# Editing a nanobody against a TfoX N-terminal domain-containing protein

The target, a TfoX N-terminal domain-containing protein from Hyphomicrobiales: MTARKPTSAAPEAETRLYAAAVAATEGCELKGATMPYTSINGNMYSFLDKNGVVAIRLGEAERVELGQIGGEPYVHESGAAMKEYMSLPSSILADGKSAAGWLTRSLAFAATLKPKATARSKKA

The starting nanobody: EVQLVESGGGLVQAGESLRLSCAASGSISRIYAMGWYRQPPGKQREGVAAITGDGYTHYAESVKGRFAISKANAKNTVYLQMNSLRPEDTAVYYCKVISRNDDYWGQGTQVTVSS

Computed backbone of the complex, before any changes:
Amino acid sequence: MTARKPTSAAPEAETRLYAAAVAATEGCELKGATMPYTSINGNMYSFLDKNGVVAIRLGEAERVELGQIGGEPYVHESGAAMKEYMSLPSSILADGKSAAGWLTRSLAFAATLKPKATARSKKA
Amino acid sequence: EVQLVESGGGLVQAGESLRLSCAASGSISRIYAMGWYRQPPGKQREGVAAITGDGYTHYAESVKGRFAISKANAKNTVYLQMNSLRPEDTAVYYCKVISRNDDYWGQGTQVTVSS
Repeated sequence: MTARKPTSAAPEAETRLYAAAVAATEGCELKGATMPYTSINGNMYSFLDKNGVVAIRLGEAERVELGQIGGEPYVHESGAAMKEYMSLPSSILADGKSAAGWLTRSLAFAATLKPKATARSKKA
Repeated sequence: EVQLVESGGGLVQAGESLRLSCAASGSISRIYAMGWYRQPPGKQREGVAAITGDGYTHYAESVKGRFAISKANAKNTVYLQMNSLRPEDTAVYYCKVISRNDDYWGQGTQVTVSS
């Protein structure tokens, strides 16, 4: 058994799958070092936790839909529910096209949230 | 140099329609998403609708069923069809373009809905 490298908080397989899903999703940019995530307008909308769970922020209709196929409300380790976040089932994460489809839905939802604290971009 | 040209704003009566356009010109890298935002009088800017590069749309709850976002990729243009307008839709409407290299905000166009 090889010693685990000290550089990653999440399992390598889920890290590769999440990174691949983000790369396959137009308009999504992978951010973060130890906890990979995506954001738009200063609003985070997906991330990979230490246990290899991808959490994804969605509108209400999309949360219901994901729940019907195995998604669950995401709960932080402290027990706090994270508003609008669902776990992405591992079967969906493993299917890159399906994962990209859900990330697209998440991006569109997050783009309708109030822009946060980033300086106003270029005026054009 | 990138330019966003918003048009279609104005004064209308409740129940009427308006169509906003936002045309992006200049050297814009690949467009990832486009959206409409609004700032009502005395309030913070809020999201209205967004469309991704592959055409998926999402709407704020307050405008679902009344507003429709669309795009014309060949023209780098995003539209907002606003039907059944209400006085609470009164705001300055801004387009935003998210591209590979940069994000851009338009200058805004006023929409005023009288009762």

The site includes a target helix running from Thr104 to Thr112, a loop around Glu26, the Ile40–Asn41 pair and a positively charged tail around Lys122. The nanobody's binding loops divide the work: CDR1 meets the target loop, CDR2 the helix, and CDR3 both the pair and the tail. Numbering is sequential along each chain, with no antibody scheme.

All structures and outcomes here are computed, and none has been measured. Each trial edits the working design, meaning the best nanobody so far.

## p.Asp102Val and p.Asp103Tyr

Is p.Asp102Val with p.Asp103Tyr favourable for binding? The prediction is neutral, so neither is kept. In CDR3, Asp102 forms a salt bridge with target Lys122, and Asp103 rests against target Ser121. The variant cannot be placed reliably, so what replaces these contacts is unknown.

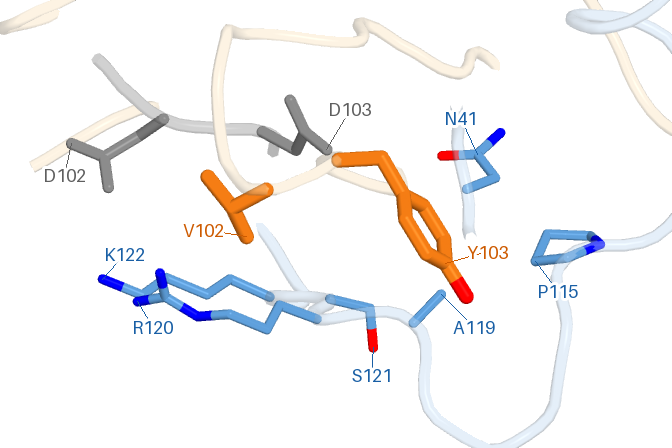
Edits p.Asp102Val and p.Asp103Tyr near target Ser121 and Lys122, with old side chains gray, new ones orange and target residues blue. Here and below, any dashes link polar atoms that lie close in one sampled model; only those that persist from model to model count as bonds in the text.

## p.Ala50Pro and p.Tyr56Leu

Does p.Ala50Pro with p.Tyr56Leu gain or lose affinity? It loses predicted affinity. Binder Tyr56 hydrogen-bonds to target Glu62 and lies along the helix, which Ala50 only grazes. Leucine cannot make that bond and proline may strain the backbone, but the modelled pose is too uncertain to confirm either cause.

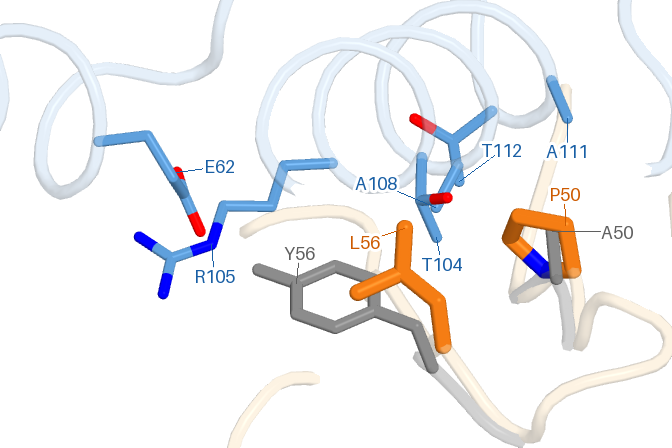
Edits p.Ala50Pro and p.Tyr56Leu, overlaid on the earlier pose, near target Glu62 and Ala108.

## p.Arg30Tyr and p.His58Tyr

Would dropping p.Arg30Tyr with p.His58Tyr mean missing a better binder? No, predicted binding declines. Binder Arg30 pairs with the negative charge of target Glu26, while His58 sits against target Ala108, Phe109 and Thr112. No dependable pose emerges, though lost charge or added bulk could be responsible.

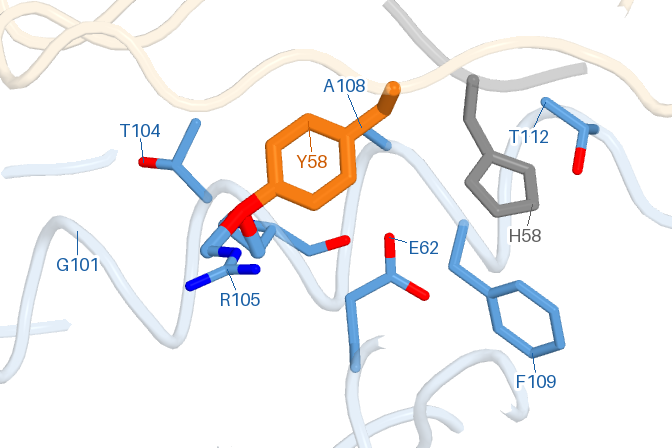
Edit p.His58Tyr near target Ala108, Phe109 and Thr112.

## p.Thr52Trp and p.Asp103Leu

Where does p.Thr52Trp with p.Asp103Leu land relative to the working design? Below it, by prediction. The binder's small Thr52 fits against target Thr104 and Leu107, where tryptophan may lack room. Leucine also removes a negative charge beside the basic tail. Both explanations are inferences, since the variant's placement is uncertain.

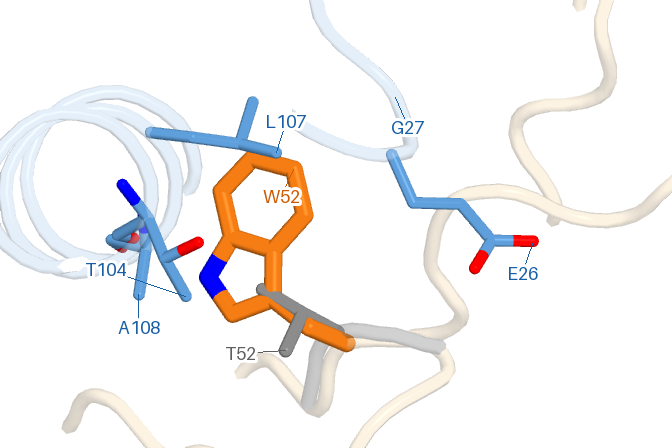
Edit p.Thr52Trp, overlaid on the earlier pose, near target Thr104 and Leu107.

## p.Asp102Ala and p.Tyr104Ile

Is p.Asp102Ala with p.Tyr104Ile a favourable change? Yes, predicted binding improves greatly, and both edits enter the working design.

The contacts do not explain why. Binder Asp102 and Tyr104 both touch target Lys122, with Tyr104 also reaching Ala124, yet neither replacement holds a steady contact. Binder Trp105 even loses its backbone hydrogen bonds to the tail.

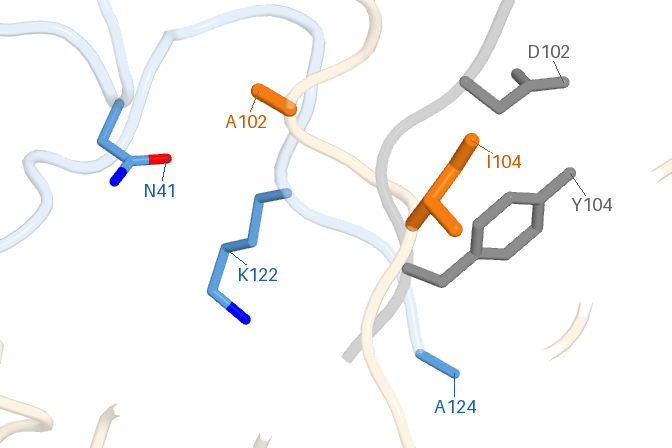
Edits p.Asp102Ala and p.Tyr104Ile near target Lys122 and Ala124.

## p.Lys96Arg and p.Ser99Leu

Does affinity rise or fall with p.Lys96Arg and p.Ser99Leu? It is predicted to fall sharply. Binder Lys96 hydrogen-bonds to target Asn41, while Ser99 has no lasting partner. Arginine keeps the charge, but its broader tip may fit poorly. With no trustworthy pose, leucine could equally be responsible.

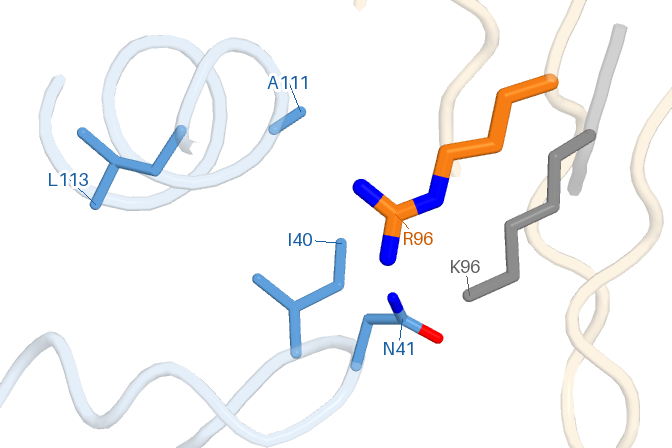
Edit p.Lys96Arg near target Ile40 and Asn41.

## p.Tyr32Phe and p.Lys96Ser

Would skipping p.Tyr32Phe with p.Lys96Ser cost us a better binder? No, modelled binding is far weaker. Binder Phe32 keeps tyrosine's contact with target Glu26 but loses Gly27, and the short Ser96 no longer reaches target Asn41. The whole nanobody shifts. Both Lys96 replacements accompany large losses, suggesting that lysine matters, although neither is tested alone.

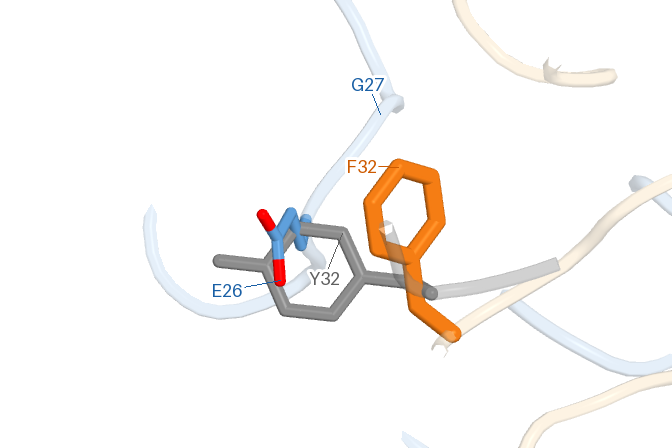
Edit p.Tyr32Phe near target Glu26 and Gly27, with the old binder overlaid on the new pose.

## p.Gly53Ser and p.Ile104Tyr

Where does p.Gly53Ser with p.Ile104Tyr stand against the working design? Above it in the predictions, so both carry forward. Binder Ser53 adds a hydroxyl and hydrogen-bonds to target Glu26, which glycine hardly reaches. The restored Tyr104 again lies against target Lys122 and Ala124, and binder Ser99 gains a backbone hydrogen bond to target Arg120. Either edit could supply the gain.

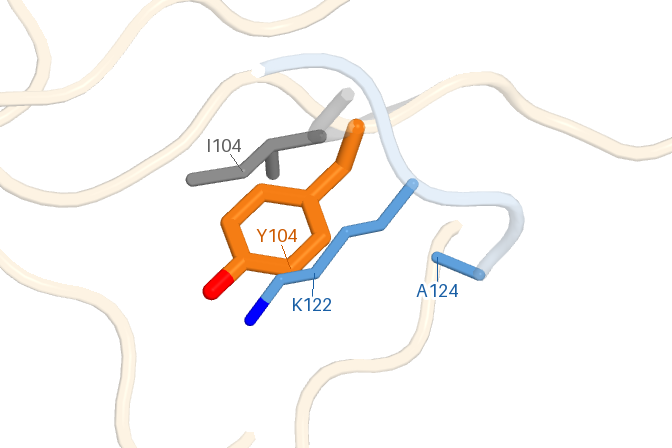
Edit p.Ile104Tyr near target Lys122 and Ala124.

## p.Tyr32Glu and p.His58Arg

Does p.Tyr32Glu with p.His58Arg favour binding? No, the prediction is strongly unfavourable. Binder Tyr32 leans on target Glu26 and Gly27, so glutamate there could bring like charges together. Arginine may also fit the helix less well than the compact His58 ring. The variant has no reliable pose to check.

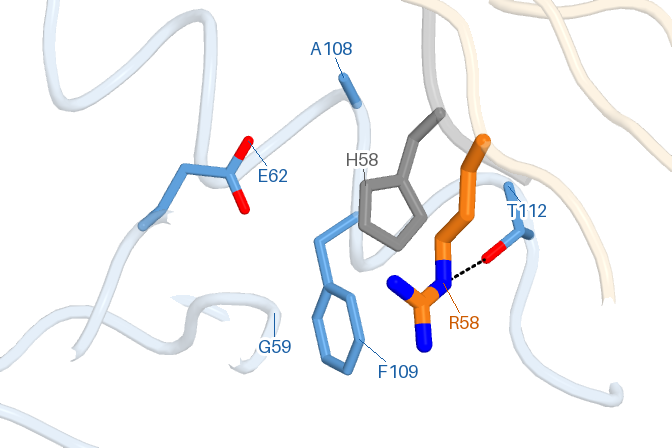
Edit p.His58Arg near target Glu62, Phe109 and Thr112.

## p.Ala102Trp and p.Asp103Tyr

Is affinity gained or lost with p.Ala102Trp and p.Asp103Tyr? A large loss is predicted. In the working design, Ala102 touches target Lys122, while Asp103 makes backbone hydrogen bonds with target Arg120 and Lys122 and a salt bridge to Arg120. Tyrosine removes that charge, and two large rings may crowd the tail, though the pose is unresolved. The same tyrosine is neutral alongside Val102 in the first trial, so context seems to matter.

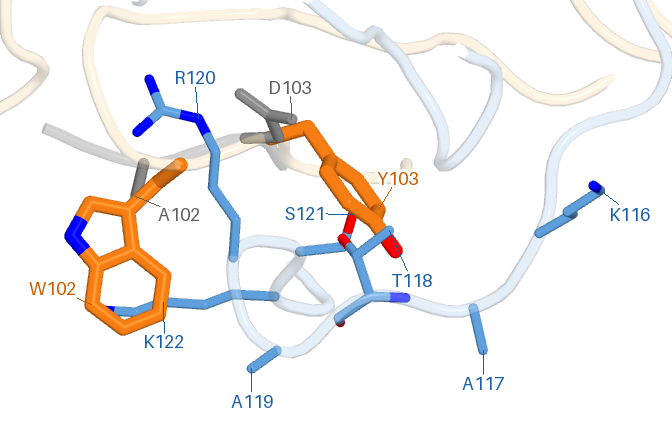
Edits p.Ala102Trp and p.Asp103Tyr, overlaid on the earlier pose, near target Arg120 and Lys122.

## p.Tyr56Phe and p.His58Met

Would leaving out p.Tyr56Phe with p.His58Met forfeit a better binder? No, computed binding drops steeply. Phenylalanine lacks the hydroxyl that links binder Tyr56 to target Glu62, and methionine replaces the His58 ring against the helix with a flexible chain. Either could hurt, and the variant settles into no convincing position.

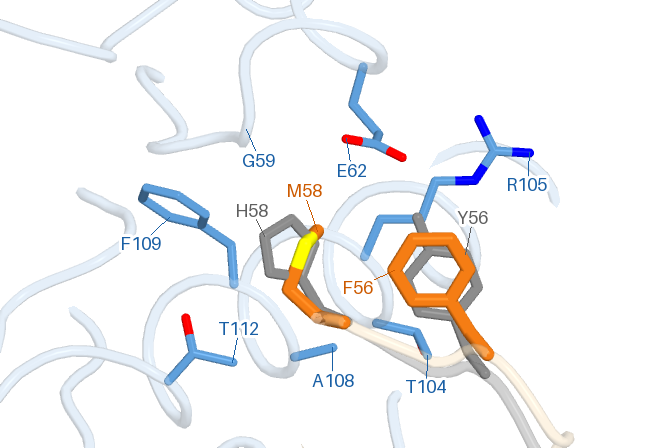
Edits p.Tyr56Phe and p.His58Met near target Glu62, Ala108 and Phe109.

## p.Tyr32Arg and p.Ala102Met

How does p.Tyr32Arg with p.Ala102Met compare with the working design? It is predicted to bind better, and both edits stay. Where binder Tyr32 simply rests on target Glu26 and Gly27, Arg32 hydrogen-bonds to the backbone of target Gly27 and Ser39 and touches Glu29 and Ile40. Binder Met102 extends alanine's contact with target Lys122 to Arg120 and Ser121. Longer, flexible side chains may suit these positions, although a few contacts elsewhere disappear.

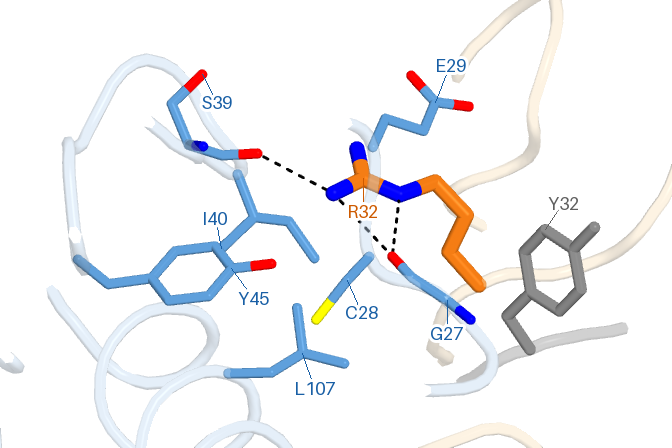
Edit p.Tyr32Arg near target Gly27, Ser39 and Ile40.

## p.Thr57Pro and p.Ile98Phe

Is p.Thr57Pro with p.Ile98Phe good for binding? No, it is predicted to be far worse. Binder Phe98 keeps isoleucine's contact with target Ile40 and adds Leu107 and Ala111, while Pro57 loses threonine's faint touch on target Ala108. The nanobody shifts, and its Arg32 lets go of target Gly27 and Glu29. Proline may distort CDR2 between Tyr56 and His58.

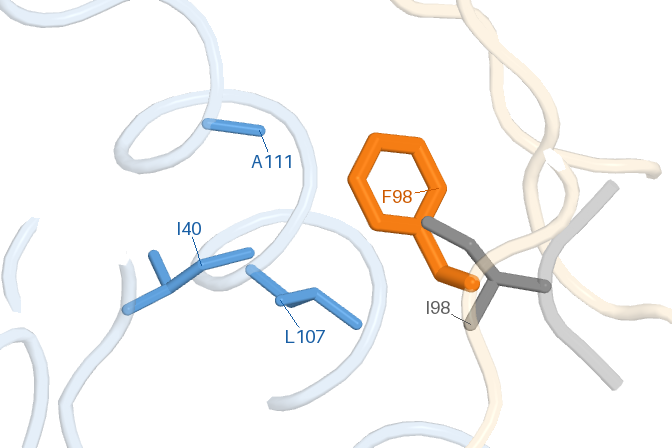
Edit p.Ile98Phe near target Ile40, Leu107 and Ala111, with the old binder overlaid on the new pose.

## p.His58Tyr and p.Ser99Thr

Does p.His58Tyr with p.Ser99Thr raise or lower affinity? It lowers predicted affinity greatly. Binder Ser99 has no steady contact, whereas His58 meets target Ala108, Phe109 and Thr112. The new pose is uncertain, but tyrosine, arginine and methionine at 58 all accompany losses, suggesting that histidine fits this surface particularly well.

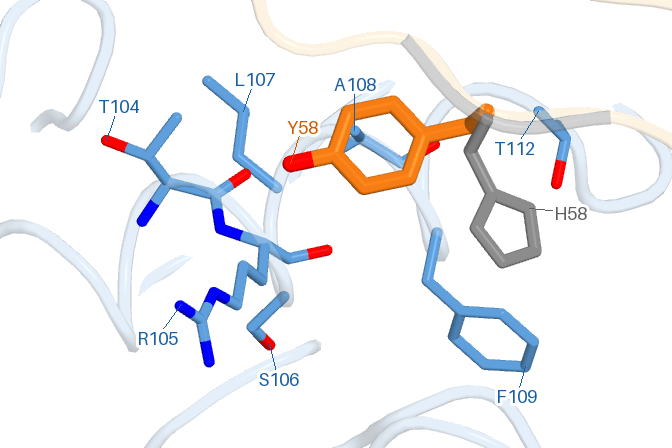
Edit p.His58Tyr, overlaid on the earlier pose, near target Ala108, Phe109 and Thr112.

## p.Ile98Phe and p.Asn101Ser

Would passing over p.Ile98Phe with p.Asn101Ser mean missing an improvement? No, expected binding is about the same, and neither is kept. Binder Phe98 reaches target Asn41 as well as Ile40, and position 101 only brushes target Arg120 either way. Binder Arg32 loses its hold on target Ser39 and Ile40, perhaps offsetting contacts gained along the tail.

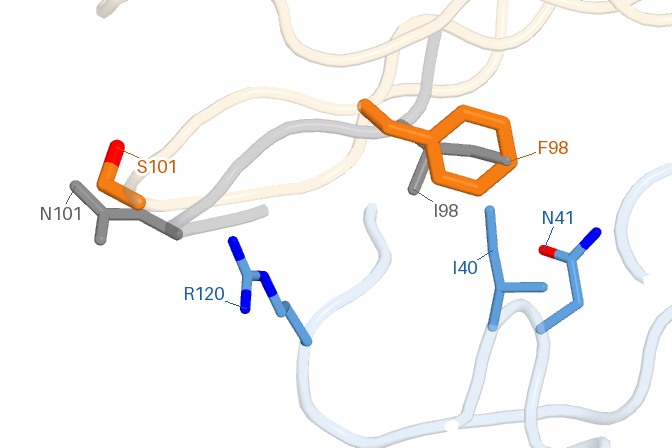
Edits p.Ile98Phe and p.Asn101Ser near target Ile40, Asn41 and Arg120.

## p.Asp54Ser and p.Ile98Phe

Where does p.Asp54Ser with p.Ile98Phe land? Above the working design in predicted binding, so both are adopted. Binder Phe98 spreads beyond target Ile40 to Asn41 and Ala111, and binder Tyr37 gains a hydrogen bond to the backbone of target Leu113. Like aspartate, Ser54 only skims target Glu26 and Thr104, but it may ease repulsion from the glutamate. Given its mixed results, Phe98 cannot take sole credit.

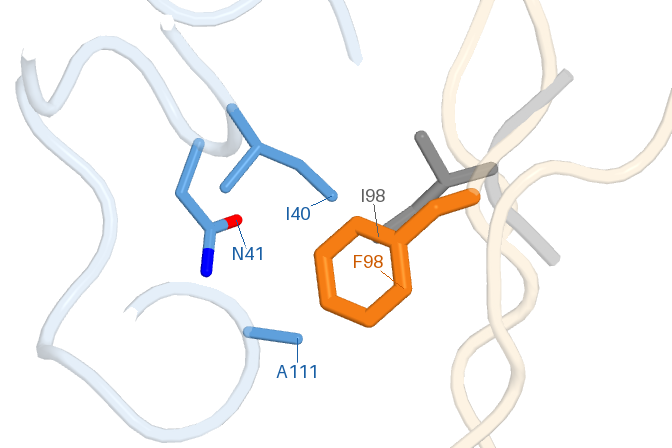
Edit p.Ile98Phe near target Ile40, Asn41 and Ala111.

## p.Phe98Asn and p.Arg100Lys

Is p.Phe98Asn with p.Arg100Lys favourable? No, predicted binding weakens. The binder's smaller, polar Asn98 keeps target Ile40 but loses Asn41 and Ala111. Position 100 merely trades glancing contact with target Cys28 and Glu29 for Arg120, so reduced packing at 98 seems the likelier cause.

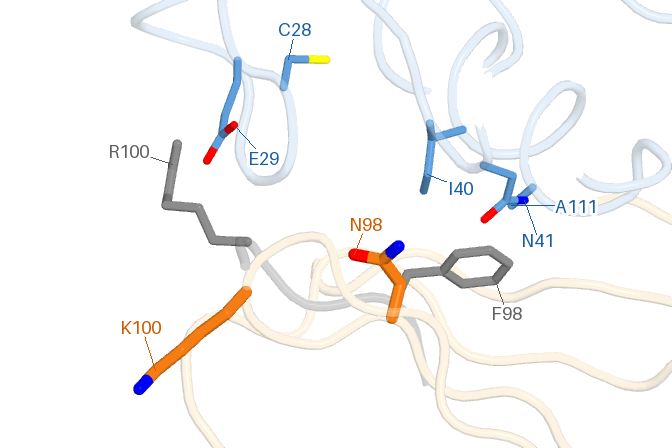
Edits p.Phe98Asn and p.Arg100Lys near target Glu29, Ile40 and Ala111.

## The final design and what the target wants

The best design carries p.Tyr32Arg, p.Gly53Ser, p.Asp54Ser, p.Ile98Phe and p.Asp102Met. It has a confidently modelled interface and is predicted to bind far better than the start.

Its sequence: EVQLVESGGGLVQAGESLRLSCAASGSISRIRAMGWYRQPPGKQREGVAAITSSGYTHYAESVKGRFAISKANAKNTVYLQMNSLRPEDTAVYYCKVFSRNMDYWGQGTQVTVSS

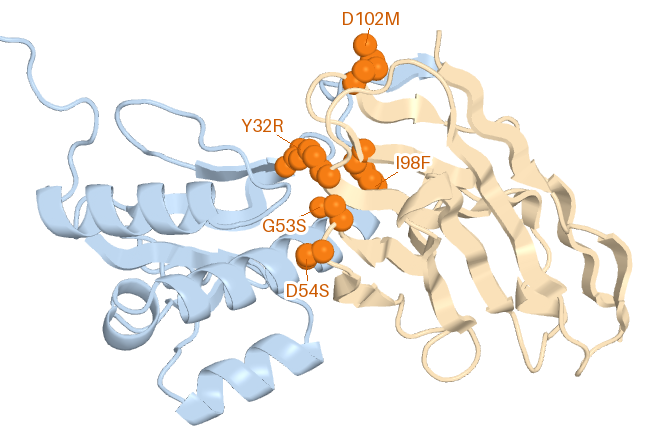
The final complex, with the target pale blue, the binder pale orange and side chains that differ from the start as orange spheres.

Because every trial pairs two edits, preferences at single positions are inferences. Against the target helix, the predictions favour a small Thr52, a compact His58 and a Tyr56 whose hydroxyl reaches target Glu62. By the acidic loop, they favour hydrogen-bond donors on the binder: a long Arg32 and a short Ser53, with an uncharged Ser54 alongside.

Around target Ile40 and Asn41, they favour a hydrophobic Phe98, with binder Lys96 and Tyr37 supplying hydrogen bonds. Along the tail, binder Met102 and Tyr104 provide packing while Asp103 and Trp105 pair with the target backbone.

The predictions argue against replacing binder Tyr56, His58 or Lys96, and against proline at 50 or 57, tryptophan at 52, a negative charge at 32, or large rings at both 102 and 103.